Reading a nanobody interface, edit by edit

Our starting design is a nanobody of 116 residues, with this sequence: QVQLQESGGGLVQAGGSLRLSCVASGRSISDDAVVWFRQAPGKERKFVAAILDRVTAYAESVKGRFTISRDNAKNTVHLQMNSLKPEDTAVYYCHSEYPLSNDHYWGKGTQVTVSS

It sits against a largely helical surface of an HMA domain-containing protein from the Parcubacteria group: MFTPINIILDKKKENPNFRIFNIQKKCIECEKIIFQELGIDKVKVLNIKNNIITVSCQNKTILNEIQLRKKTILNKIKTNKGYNIKNIKTV

In silico complex, binder last:
Amino acid sequence: MFTPINIILDKKKENPNFRIFNIQKKCIECEKIIFQELGIDKVKVLNIKNNIITVSCQNKTILNEIQLRKKTILNKIKTNKGYNIKNIKTV
Amino acid sequence: QVQLQESGGGLVQAGGSLRLSCVASGRSISDDAVVWFRQAPGKERKFVAAILDRVTAYAESVKGRFTISRDNAKNTVHLQMNSLKPEDTAVYYCHSEYPLSNDHYWGKGTQVTVSS
Repeated sequence: MFTPINIILDKKKENPNFRIFNIQKKCIECEKIIFQELGIDKVKVLNIKNNIITVSCQNKTILNEIQLRKKTILNKIKTNKGYNIKNIKTV
Repeated sequence: QVQLQESGGGLVQAGGSLRLSCVASGRSISDDAVVWFRQAPGKERKFVAAILDRVTAYAESVKGRFTISRDNAKNTVHLQMNSLKPEDTAVYYCHSEYPLSNDHYWGKGTQVTVSS
């Protein structure tokens, strides 16, 4: 959908000044999708690198739940945003 | 429903500084992507700077001179404009957009005029 920020990010996707911003936007979108799946808001997506998201949470039980639901979470990310995330790394 | 109010514009001589503020009401914009745009008379609206969380991006024409920052406690985003040039003369608009939704909001703009 064409919001002003999405138009800018699409036009500037090859520009290094916007790469970090675009990665941060994707991280926050992934956090919100994980929240929609788990109902828990203490999860942080720290980075996306090589199509792998790195996720942290103080509660190890939540990290285990993320890994158990990984296929569902990755499918929701693909369905909602079109991102082809290969895996979830928990730290 | 977010209402955005810009302030801090005015008349300044070239080389001077101004600090713009965009104050939000209605809900917290701490998770929003907030963007400053500007529009000079007879020209299209152009990107200036953006912030999401702590990450920023700038148009090349303002990089090194302008700084965008966020004060979540005051639900406010600032644009510090240094080393101003006459070509920075424009109406500056604040725009806010929540991730995952198409909800986005504009302020009414604040005039910045930089004289030679």

All structures and binding changes here are computed predictions rather than measurements. Numbering runs sequentially along each chain and follows no antibody scheme.

In the binder's CDR2, A50, L52, V55 and A57 gather around target F21. In CDR3, E97 hydrogen-bonds to target T3, while L100 lies among target E29, K32, I33 and K81. D31 in CDR1 forms a salt bridge with target K32, and the framework aromatics F37, F47 and W106 cover target P4, I8 and F18. Each mutant is made from the best design so far, which we call the parent.

Would a mutant with A to Y at position 33 and A to L at position 50 be a stronger or a weaker candidate for binding? Neither; it is predicted to be about equivalent. The binder's A33 only grazes the target, whereas tyrosine rests on target I5 and hydrogen-bonds to target K25 and E29. Leucine at 50 meets target F21, as alanine does. Meanwhile, binder L52 leaves that ring and D53 loses its hydrogen bond to target Q24. Gains and losses may cancel, and neither edit is kept.

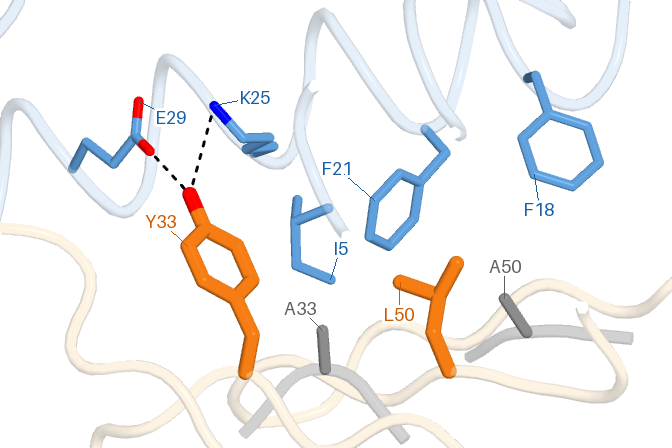
A to Y at 33 and A to L at 50 near target I5, F21, K25 and E29, with old side chains gray, new ones orange and target residues blue. Only one of the repeated predictions is pictured each time, with dashes for its possible hydrogen bonds; the text goes by what most predictions agree on, which may be fewer bonds.

With E to Y at position 97 and L to R at position 100, does the mutant bind more tightly than the parent? No, far less tightly, by prediction. The edits replace the glutamate that bonds to target T3 and the leucine that lies against target I33. The mutant cannot be placed reliably on the target, so we have no new contacts to read and cannot yet divide the blame.

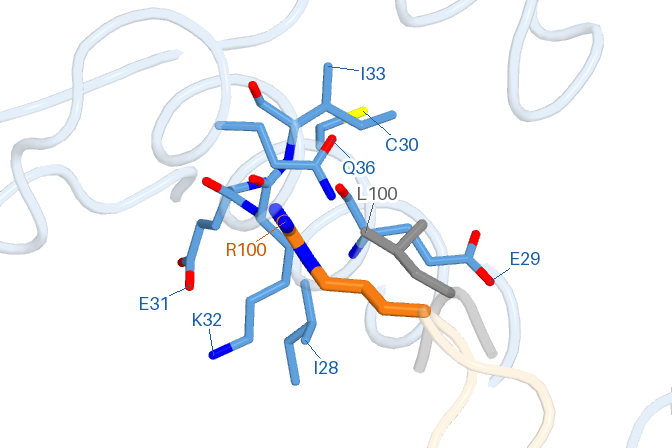
L to R at 100, overlaid on the parent's pose, near target E29, K32, I33 and Q36.

How does L to R at position 100 alter the interaction by itself? The predicted interaction is greatly diminished, again with no dependable pose. Arginine might seem a good partner for target E29, but the leucine it replaces also touches target K32, I33 and K81. Trading hydrophobic packing for a positive charge beside those lysines is plausibly the trouble.

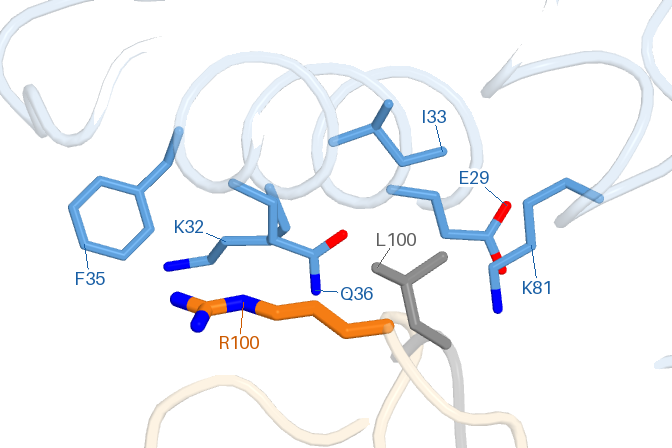
L to R at 100 among target E29, K32, I33 and K81.

Would E to Q at position 97 make a stronger or a weaker candidate? Much weaker, the prediction says. The parent's glutamate touches target T3 and I5, and where glutamine would sit is uncertain. It has nearly the same shape and can still form hydrogen bonds, so we may infer that the negative charge matters, although the parent's contacts do not show why.

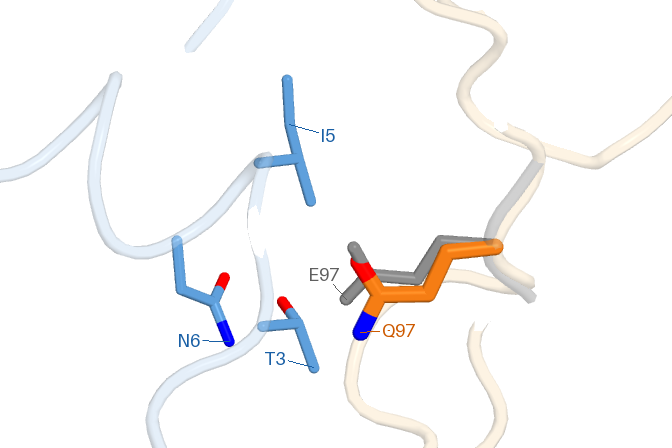
E to Q at 97, overlaid on the parent's pose, beside target T3, I5 and N6.

Do Y to Q at position 58 and E to K at position 97 give tighter binding? No, binding is expected to be far looser, and no trustworthy arrangement emerges. The binder's Y58 only brushes target F18, while lysine reverses the charge of the residue bonded to target T3. The glutamine result makes position 97 the likelier culprit, but this pair does not isolate it.

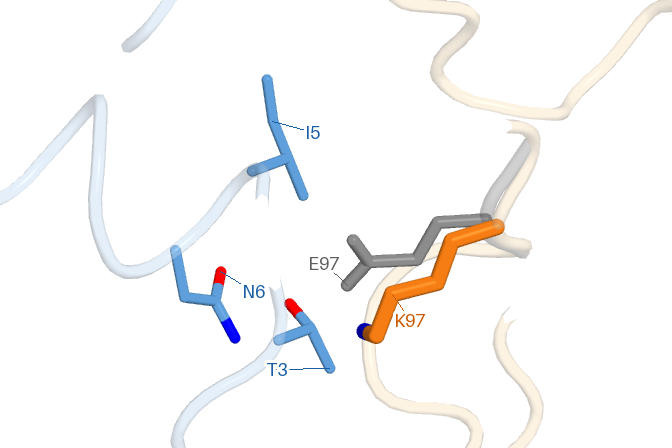
E to K at 97, overlaid on the parent's pose, with target T3, I5 and N6.

What does E to Y at position 97 do to the interaction on its own? The modelled interaction is diminished, plainly though less severely than with glutamine. Tyrosine's placement is unresolved, so contacts cannot explain that difference. Still, a ring apparently does not substitute for the carboxylate beside target T3.

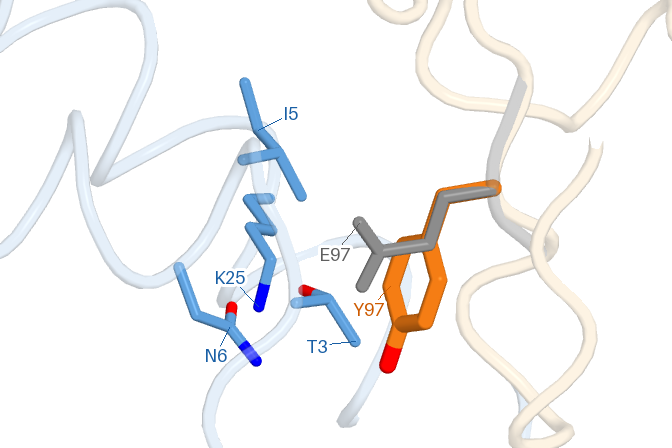
E to Y at 97, overlaid on the parent's pose, near target T3, I5, N6 and K25.

Is the candidate stronger or weaker with Y to L at position 98 and L to G at position 100? It is predicted to be far weaker, with no settled position on the target. The binder's Y98 makes only glancing contact with target K32, but glycine at 100 removes a whole side chain from the interface and makes the loop more flexible. That could account for the loss, though either edit may contribute. The starting design remains the parent.

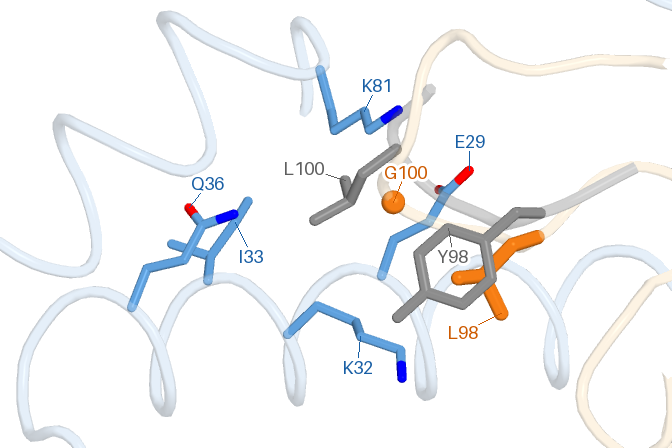
Y to L at 98 and L to G at 100 near target E29, K32, I33 and K81.

With D to E at position 53 and L to Y at position 100, does the mutant bind more tightly than the parent? Yes, far more tightly, according to the prediction. Where D53 hydrogen-bonds to target Q24, the longer glutamate lies on target I28 and reaches a salt bridge with target K32. Tyrosine at 100 rests against target K32 and Q36, and its backbone hydrogen-bonds to target N80.

The binder's unedited E97 also gains salt bridges to target K25 and K81, though it comes close to the like charge of target E29. Better charge pairing may outweigh the packing lost by binder V55 and P99, but neither edit can take the credit alone. Both are carried forward in the new parent.

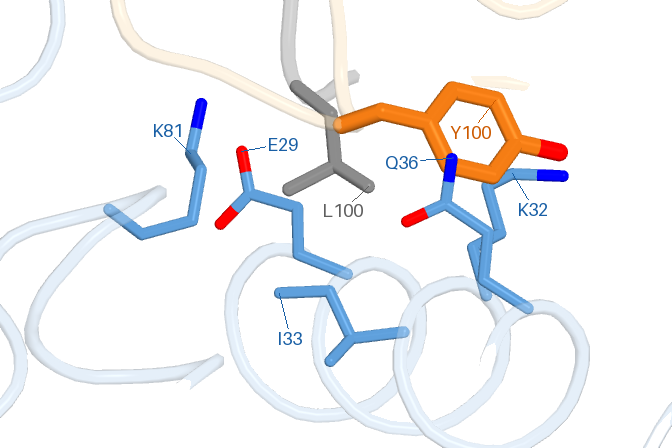
L to Y at 100 with target E29, K32, I33, Q36 and K81.

How do I to V at position 51 and L to R at position 52 alter the interaction? The computed interaction is sharply diminished, and the pose becomes unreliable. The binder's I51 hardly meets the target, but L52 nestles against target F21, K25 and I28. Arginine probably suits that greasy, lysine-edged patch poorly, although the valine is not tested separately.

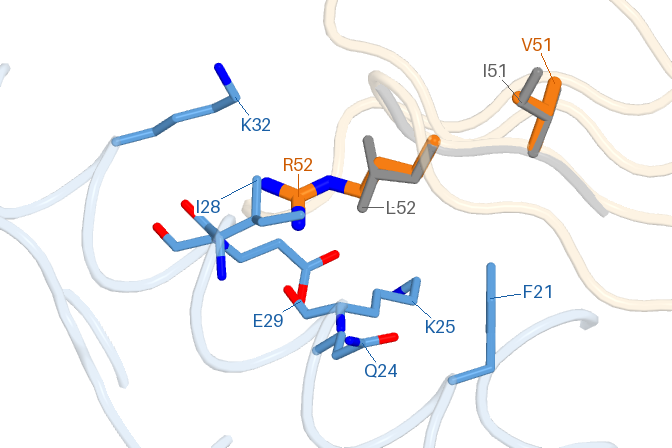
I to V at 51 and L to R at 52, overlaid on the parent's pose, near target F21, K25 and I28.

Would Y to W at position 100 give a stronger or a weaker candidate? Neither; predicted binding is about the same. Tryptophan preserves the contacts with target K32, Q36 and N80, and adds packing on target I33 and a hydrogen bond to the backbone of target K32. Extra contacts need not make a better design, and the parent keeps its tyrosine.

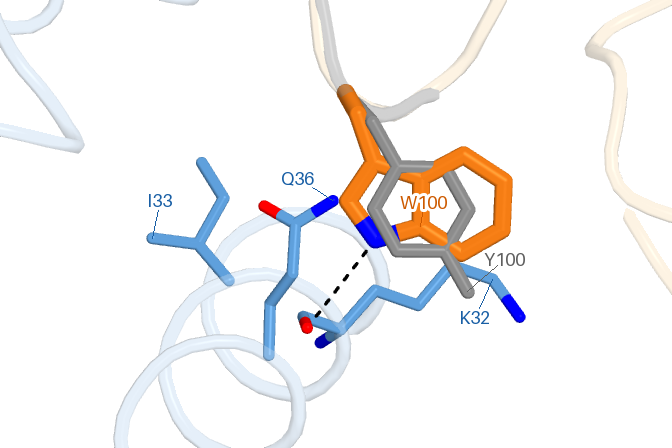
Y to W at 100 beside target K32, I33 and Q36.

Does P to E at position 99, together with Y to W at position 100, tighten binding? No, this mutant is modelled as binding less tightly. Like proline, the new glutamate touches target K32, and it adds a salt bridge there. But binder D31 loses its own bridge to that lysine, and W100 lacks the backbone bond to target N80. Since tryptophan alone is neutral, suspicion falls on position 99, where proline's rigidity may hold the loop in a useful shape.

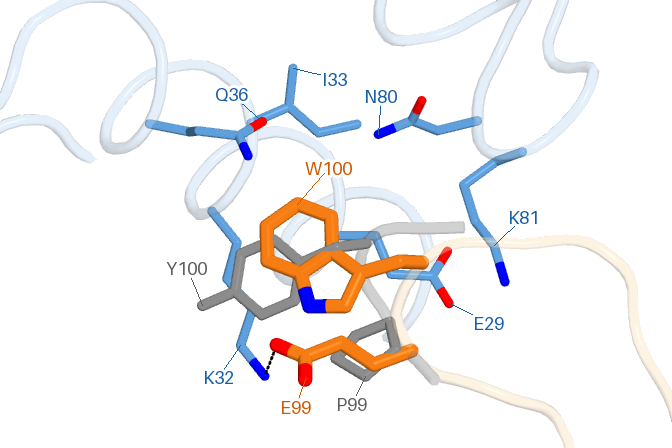
P to E at 99 and Y to W at 100 near target K32, I33, Q36 and N80.

What happens to the interaction with Y to D at position 100 and N to L at position 102? Its predicted strength is essentially unaltered. Aspartate trades tyrosine's contacts for a hydrogen bond to target Q36. Leucine stays against target K81 but gives up asparagine's contacts with target M1, T3 and N80. The pose shifts, with binder D31 leaving target K32 and binder V35 and F37 meeting target F18. This rearrangement may compensate for the missing ring, but the parent stays as it is.

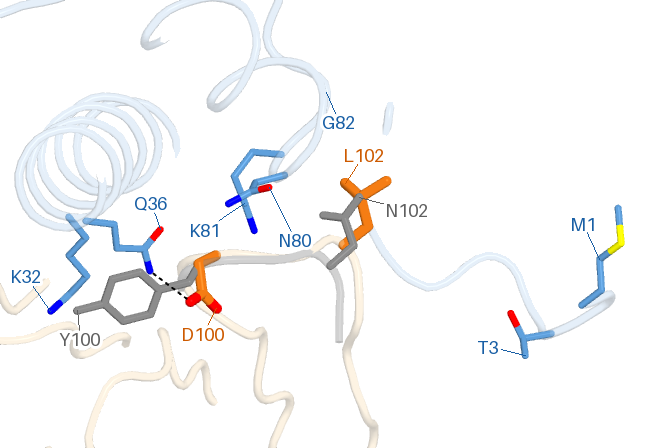
Y to D at 100 and N to L at 102 with target M1, T3, Q36, N80 and K81.

Would L to M at position 52 be a stronger or a weaker candidate? Stronger, by prediction. Methionine touches the same target residues as leucine: F21, K25 and I28. Elsewhere, binder A33 settles against target K25, and binder N102 leaves target M1. The contacts say little about the gain, but a flexible, unbranched hydrophobic chain may fit this patch more closely. This mutant becomes the parent.

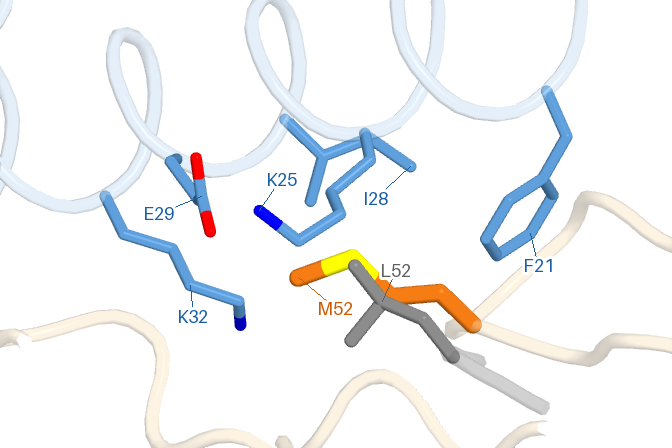
L to M at 52 beside target F21, K25 and I28.

With I to A at position 51 and Y to K at position 100, is binding tighter than the parent's? No, it is predicted to be much looser, and no convincing pose is found. Lysine puts a positive charge where tyrosine lies on target K32, recalling the arginine tried here. The binder's I51 scarcely reaches target F21, but shrinking it could unsettle CDR2 from within, so both edits remain suspects.

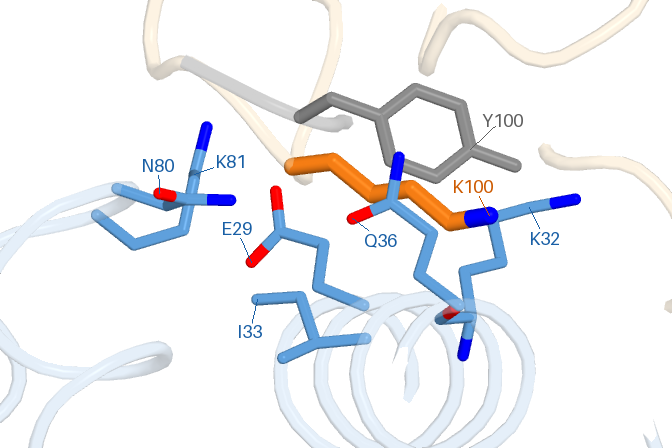
Y to K at 100, overlaid on the parent's pose, near target K32, Q36, N80 and K81.

How does Y to F at position 100 alter the interaction? It leaves the computed interaction about where it was. Phenylalanine retains the packing on target K32 and Q36 and the backbone bond to target N80, and also touches target I33. Tyrosine's hydroxyl therefore seems dispensable, but removing it brings no clear gain and the edit is not kept.

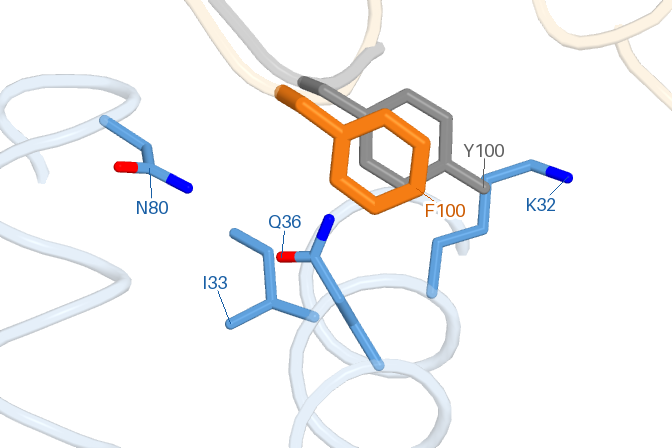
Y to F at 100 with target K32, I33, Q36 and N80.

Would A to I at position 50 and Y to F at position 98 make a stronger or a weaker candidate? Far weaker, the prediction suggests. The edited residues keep their contacts, position 50 with target F21 and the backbone of 98 with target K81. However, binder M52 loses its hold on target F21, while binder E97 gains a hydrogen bond to the backbone of target I5. Leucine at 50 was tolerated in an earlier pair, so size alone is a poor explanation. Isoleucine's branch near the backbone may displace the methionine, or the hydroxyl at 98 may matter in a way these contacts miss.

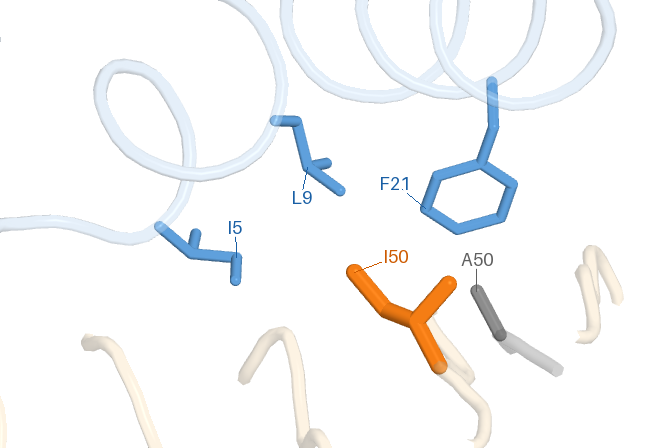
A to I at 50 near target I5, L9 and F21.

Does a mutant with H to L at position 95 and Y to K at position 100 bind more tightly than the parent? No, it is expected to bind far less tightly, and its placement is uncertain. The edits replace the histidine resting on target I5 and again introduce a positive charge near target K32. Repulsion fits the other results at 100, though lysine is never tested alone.

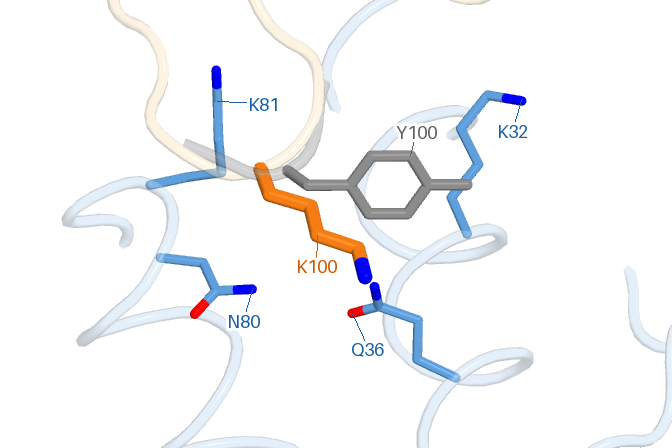
Y to K at 100, overlaid on the parent's pose, beside target K32, Q36, N80 and K81.

The best design overall thus carries L to M at position 52, D to E at position 53 and L to Y at position 100. Its interface is modelled with confidence, and it is predicted to bind far better than the starting design.

Here is its sequence: QVQLQESGGGLVQAGGSLRLSCVASGRSISDDAVVWFRQAPGKERKFVAAIMERVTAYAESVKGRFTISRDNAKNTVHLQMNSLKPEDTAVYYCHSEYPYSNDHYWGKGTQVTVSS

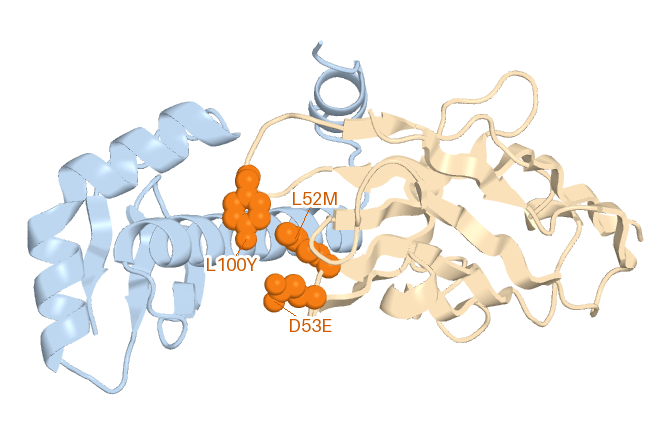
The whole final complex, with the target pale blue, the binder pale orange and the side chains changed at 52, 53 and 100 as orange spheres.

So what does this target want from a binder? The predictions favor hydrophobic packing around target F21 and I28, with methionine preferred to leucine at binder position 52 and alanine a safe choice at 50. Beside that patch, binder V35, F37 and F47 cover target F18. They also favor acidic side chains facing the target's lysines: binder D31 and E53 at target K32, and binder E97 between target K25 and K81. At binder position 100, tyrosine, phenylalanine and tryptophan serve about equally, and aspartate is tolerated alongside leucine at 102 in a shifted pose. Proline looks worth keeping at 99.

The predictions argue against replacing the binder's E97 and against positive charge at 100. More tentatively, because these edits come only in pairs, they discourage arginine at 52, glycine at 100 and isoleucine at 50.